The binding site on this target, an effector-binding domain-containing protein, poses a mixed chemical problem: a binder must cover prolines, aliphatic side chains and aromatic rings while accommodating charged groups among them. The binder is a 65-residue helical minibinder. All structures and binding outcomes here are computed by a predictive model, and none is measured experimentally.

Target sequence: MSTAPTFEQRAATNCAVISAEVTMASIADDLPPLIGRVAGFLAEHGRASSGPPFWRYRVIDMSGVLTVEVGFPVAETLDVPTGTPGDVVPGVLPAGTYATMVHVGHPDGLLDATSALLAWADGAGVVWDRTLGSDGEHWACRLEEYLSDPAEEPDLTKWRTRLAFKTAD

Starting binder sequence: NERVSFPQYWVFMRIYEKYAAENEDGKLSEEEILEEVFEILKKQAGVNRKQFKKLKKIYDKYAKQ

The two are predicted to dock like this:
């Protein structure tokens, strides 16, 4: 753990994302190219990201299906949504209070970093904006934000990744 | 051993595209560019040769978007 957890207030943020349903077995094959597809879509439409790319975990079932969005924040909403799985679509990261922590190190350590944030939050009396459904935990907004630029920092052990999990209000 | 991750793919994509763009005069072959990129990814991103070949295959499939 490289930083102590803290609370941030965040405004609602427009984004461009691709949504995927994956399993823990398929995630390594299915998700890696999606970041390039979103980046390519933005470039083709003359758009730029307004911040670091992210993964947003919508539904978590570690023994079943996870619903994950991969994307970039953008200053203005997209004009051309389809809603079809696999397409780049507009989204909104909700406004509210987020518990955040920056992991400095290889992303293989993010599971342990997540466990640490959750344990700290439990000790602090945090109530997450999530609900249990028949298909897993539904999170209003649970993010991994990749702060390091891969073109400038290819050494994964030096990467900075921010966990940002929305609390209930 | 052949499994790759999102961070490894993203490093591959960004470094390979950087080196390809810097080869404006075509002085290096694609094979020469790939070997330079592989040495970076091996040393800095923990990528072995089998993973590198898989990353290139994924890149070729999707990067013409």
């Amino acid at each position: 753990m490289s930083t102590a957890p803290t609370f941030e207030q965040r405004a609602a943020t427009n984004c461009a994302v691709i949504s995927a349903e994956v399993t823990m077995a398929s995630i390594a094959d299915d998700l890696p190219p999606l970041i390039g597809r979103v980046a390519g879509f933005l470039a083709e439409h003359g758009r730029a990201s307004s911040g670091p790319p992210f993964w947003r975990y919508r539904v978590i079932d570690m023994s079943g299906v996870l619903t994950v969005e991969v994307g970039f924040p953008v200053a203005e909403t997209l004009d051309v949504p389809t809603g079809t799985p696999g397409d780049v679509v507009p989204g909104v990261l909700p406004a509210g209070t987020y518990a955040t922590m920056v992991h400095v190190g290889h992303p293989d350590g993010l599971l342990d970093a997540t466990s640490a944030l959750l344990a700290w939050a439990d000790g602090a009396g945090v109530v997450w904006d999530r609900t249990l459904g028949s298909d897993g935990e539904h999170w209003a907004c649970r993010l991994e934000e990749y702060l390091s630029d891969p073109a400038e920092e290819p050494d994964l052990t030096k990467w900075r990744t921010r966990l940002a999990f929305k609390t209930a209000d | 051993n052949e499994r790759v991750s999102f961070p490894q793919y993203w490093v591959f994509m960004r470094i390979y595209e950087k080196y390809a763009a810097e080869n404006e005069d075509g002085k290096l072959s694609e094979e020469e560019i790939l070997e330079e990129v592989f040495e970076i990814l091996k040393k800095q991103a923990g990528v072995n040769r089998k993973q590198f070949k898989k990353l290139k295959k994924i890149y070729d499939k999707y990067a013409k978007q």

Each design alters the parent sequence, meaning the best binder so far, and substituted positions always belong to the binder.

## Design 1

I to Q at position 40 replaces a second-helix side chain resting on target P154. Once it is made, the binder is predicted to grip more loosely than the parent sequence. No reliable pose emerges, but a polar amide may suit the proline ring less well.

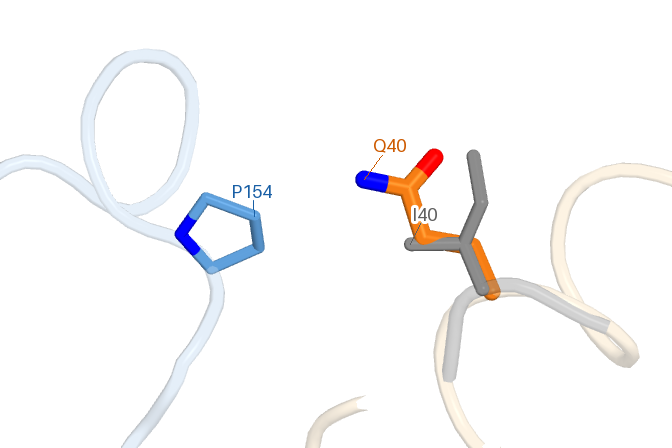
I to Q at position 40, with the old side chain gray, the new one orange and target P154 blue. Each close-up shows one of several predicted models, with close polar atoms joined by dashes; the text follows the consensus of the predictions, so the two can differ.

## Design 2

P to M at position 7 alters a first-helix residue nestled against target P107, L156 and W159. Swapped into the parent sequence, it impairs predicted binding. The new contacts are uncertain; methionine may be too long for this spot.

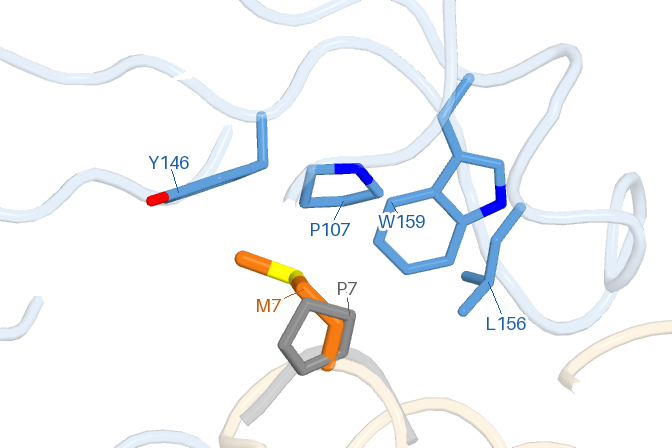
P to M at position 7, with target P107, Y146, L156 and W159.

## Design 3

W to I at position 10 accompanies I to F at position 15. The tryptophan contacts target I35, P53, Y146, P150 and W159, and the isoleucine target A151 and P154. The pair is likely a large setback for predicted binding. The binder cannot be placed confidently, and neither substitution can be blamed alone.

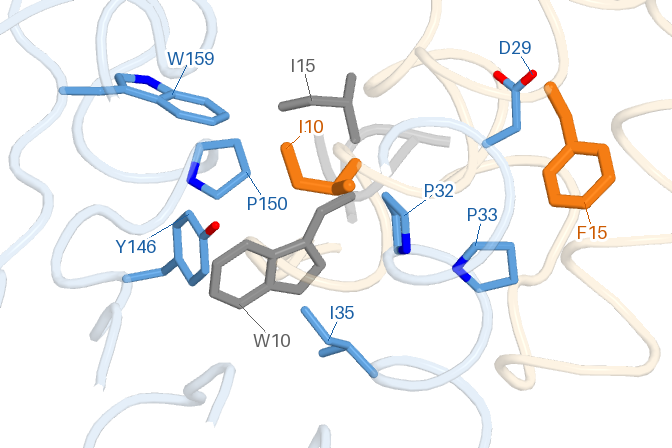
W to I at position 10 and I to F at position 15, with target residues including I35, Y146, P150 and W159.

## Design 4

Q to Y at position 44 changes a second-helix residue that lies against target P154 and D155 and forms a backbone-to-backbone hydrogen bond with target L156. For predicted binding, the substitution is beneficial, and it is carried forward. Those contacts persist, and binder Y62 gains one with target R37. The aromatic ring plausibly covers the proline better.

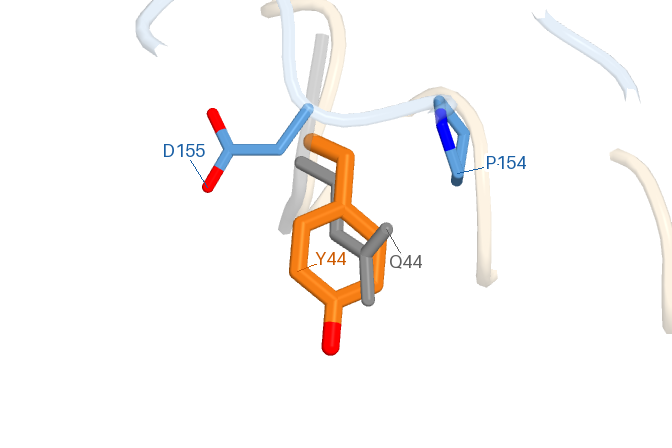
Q to Y at position 44, beside target P154 and D155.

## Design 5

V to M at position 11 comes with Y to V at position 44. Binder V11 touches target P150, P154 and W159, while binder Y44 covers target P154 and D155. With both made, the binder is expected to grip far more loosely than the parent sequence. No dependable pose results; crowding at 11 or lost coverage at 44 could contribute.

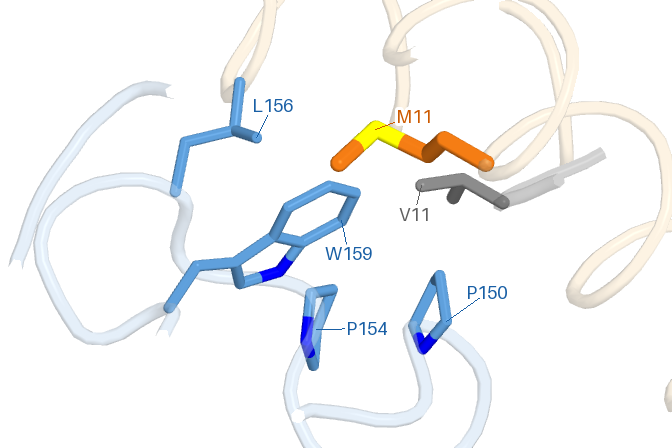
V to M at position 11, with target P150, P154, L156 and W159.

## Design 6

P to F at position 7 is paired with R to F at position 14. The proline meets target P107, L156 and W159, and the arginine forms a salt bridge with target D149. Together they severely impair modelled binding. The pose is unresolved, though added bulk and lost charge are both plausible causes.

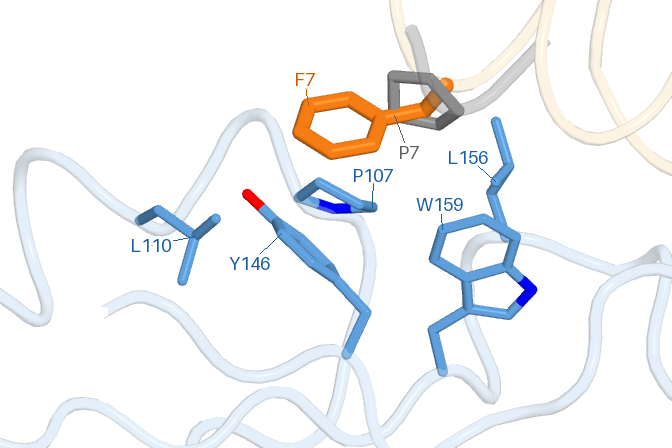
P to F at position 7, with target P107, L110, Y146, L156 and W159.

## Design 7

P to G at position 7 removes the ring facing target P107, L156 and W159. The model rates this a large setback. Glycine only grazes the latter two, binder V11 loses target P150, and binder K18 loses its hydrogen bond to target A151. Proline probably supplies both nonpolar surface and rigidity.

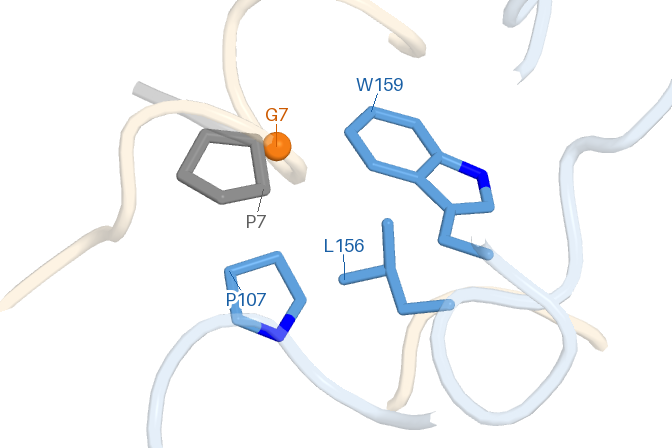
P to G at position 7, with target P107, L156 and W159.

## Design 8

P to L at position 7 and V to A at position 11 alter two residues that share target W159. For predicted binding, the combination is strongly detrimental. No trustworthy pose is available, and the effects of enlarging one side chain and shrinking the other cannot be separated.

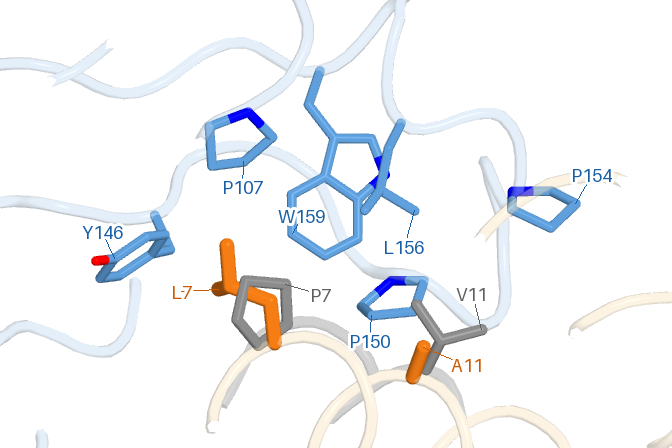
P to L at position 7 and V to A at position 11, with target residues including P107, P154, L156 and W159.

## Design 9

M to F at position 13 replaces a first-helix residue lying over target G36. Once it is made, the binder is predicted to grip more tightly, and the substitution joins the parent sequence. Phenylalanine keeps that contact and reaches target A39, probably because these small residues leave room for a flat ring.

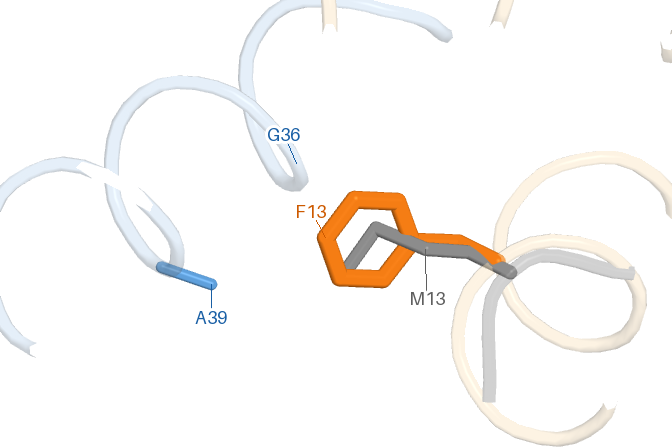
M to F at position 13, with target G36 and A39.

## Design 10

Y to F at position 9 removes the hydroxyl from a ring resting on target P32 and P33. In the parent sequence, it impairs computed binding. Phenylalanine touches both prolines too, so the contacts do not explain the decline.

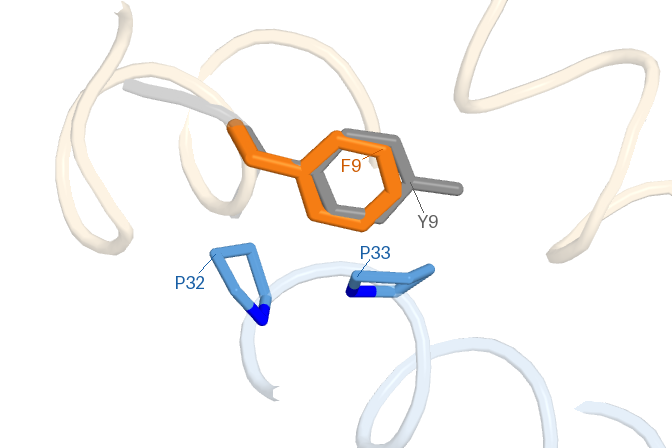
Y to F at position 9, with target P32 and P33.

## Design 11

K to T at position 18 accompanies K to R at position 54. The first lysine hydrogen-bonds to the backbone of target A151, and the second forms a salt bridge with target D29. The pair is a predicted setback. Both new residues only brush those partners, and binder Y62 loses target R37. Any of these losses could matter.

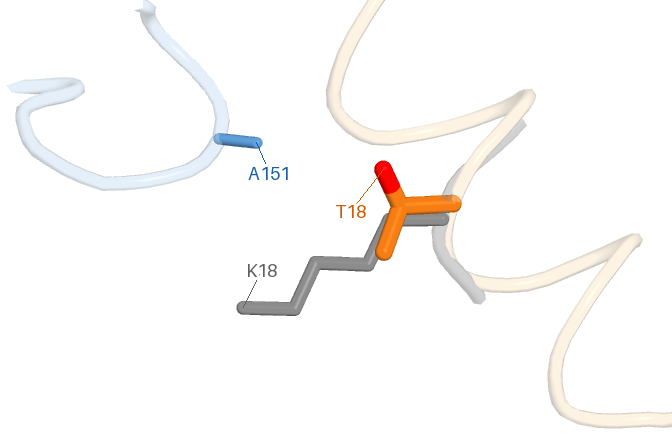
K to T at position 18, near target A151.

## Design 12

Y to V at position 9 replaces the ring on target P32 and P33 with a small branched group. For predicted binding, it is neutral, and the parent sequence stands. Valine retains only target P32, while contacts shift at binder positions 6, 10 and 13, perhaps in compensation.

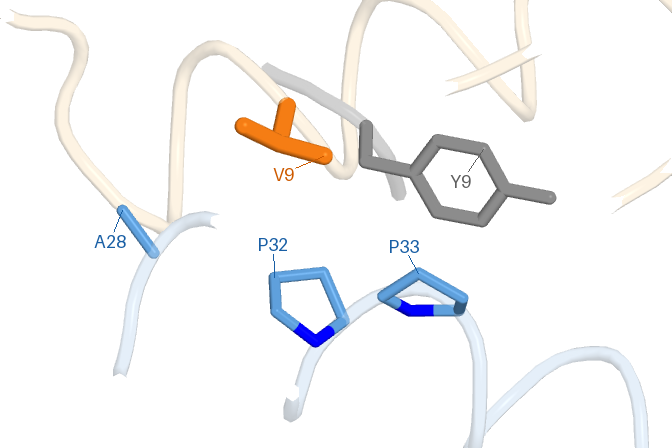
Y to V at position 9, with target A28, P32 and P33.

## Design 13

R to K at position 3 alters a loop residue salt-bridged to target D29. With it, the binder is expected to grip about as tightly as the parent sequence, which stays unchanged. Lysine makes no lasting target contact, suggesting that this bridge is dispensable.

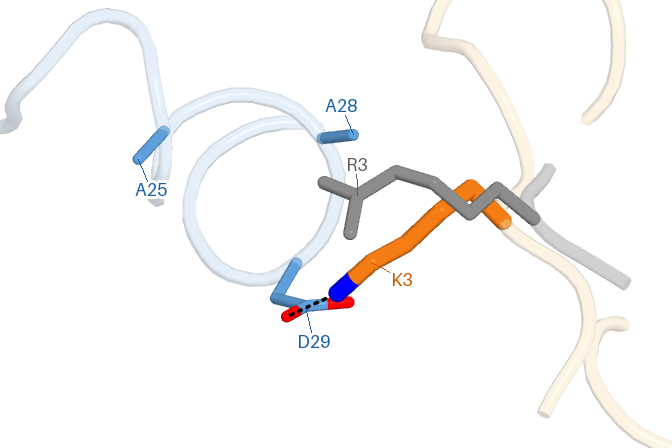
R to K at position 3, with target A25, A28 and D29.

## Design 14

R to K at position 3 now comes with I to L at position 58. The arginine pairs with target D29, and the third-helix isoleucine touches target P33. Swapped in together, they boost predicted binding, and both are kept. Lysine skims target A25 and D29, while leucine stays on the proline. Since lysine alone is neutral, the gain probably reflects leucine's fit or the combination.

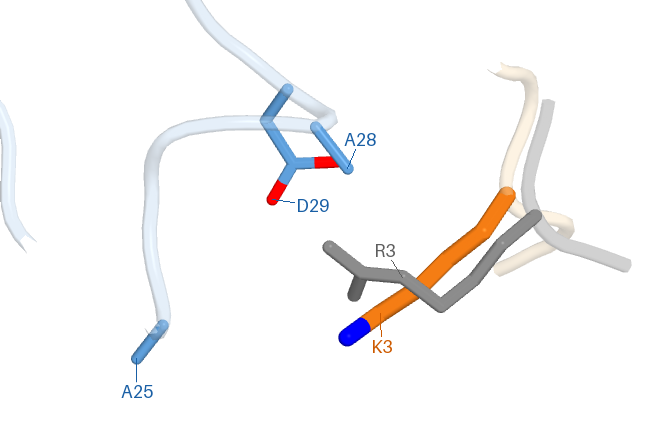
R to K at position 3, near target A25, A28 and D29.

## Design 15

R to M at position 14 changes the residue that bridges to target D149 and leans on target P150 and A151. This is likely a setback for modelled binding. Methionine keeps only the proline contact, and binder K18 loses its hydrogen bond to target A151. The missing positive charge is a plausible cause.

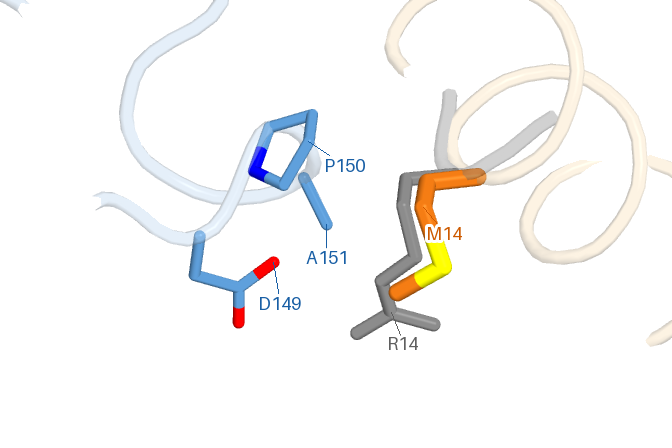
R to M at position 14, with target D149, P150 and A151.

## Design 16

F to W at position 6 enlarges a first-helix ring set among target P32, I35, W55 and Y146. For predicted binding, it is beneficial, and it is retained. Tryptophan has the same partners and may fill the space more completely. Binder W10 also gains target A39 and loses target W159.

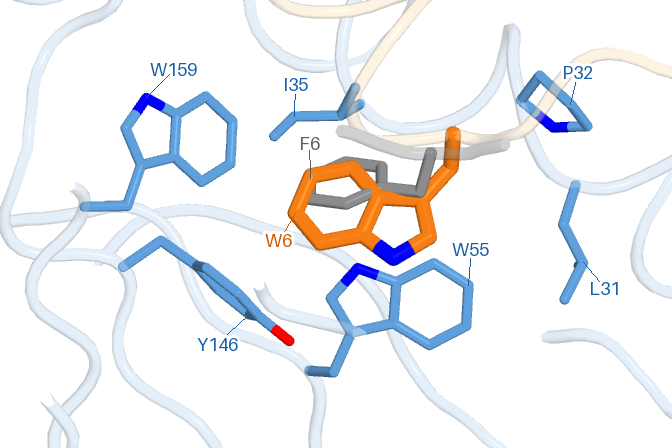
F to W at position 6, with target residues including P32, I35, W55 and Y146.

## Design 17

R to K at position 14 exchanges the basic side chain facing target D149, P150 and A151. Once it is made, the binder is predicted to grip about as tightly as the parent sequence, which keeps arginine. Lysine preserves the salt bridge and both packing contacts, supporting the inference that charge matters here.

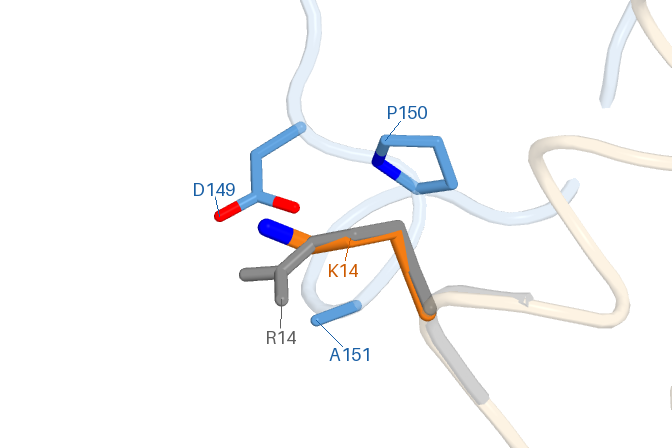
R to K at position 14, with target D149, P150 and A151.

## Overall ranking and site preferences

Design 16 ranks best, with predicted binding far better than that of the starting sequence. It carries R to K at position 3, F to W at 6, M to F at 13, Q to Y at 44 and I to L at 58.

Final binder sequence: NEKVSWPQYWVFFRIYEKYAAENEDGKLSEEEILEEVFEILKKYAGVNRKQFKKLKKLYDKYAKQ

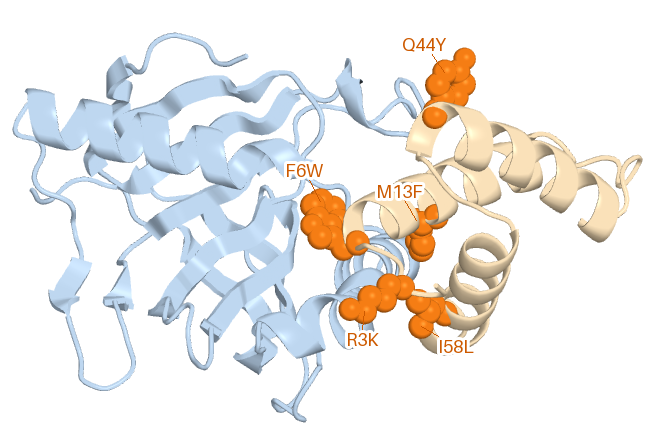
The final complex, with the target pale blue, the binder pale orange and side chains that differ from the start as orange spheres.

In this confidently modelled interface, the binder's first helix carries most of the contact. The predictions favor tryptophan at position 6, proline at 7, phenylalanine at 13 over target G36 and A39, and arginine or lysine at 14 opposite target D149. They also support keeping binder W10, V11, I15, K18 and K54, although these are varied only in paired substitutions. On the other helices, they favor isoleucine at 40 and tyrosine at 44 against target P154, and leucine at 58, tested only with lysine at 3, against target P33.

Position 9 accepts tyrosine or valine but fares worse with phenylalanine. Elsewhere, the predictions argue against glycine or bulkier side chains at 7, an uncharged residue at 14 and a polar amide at 40.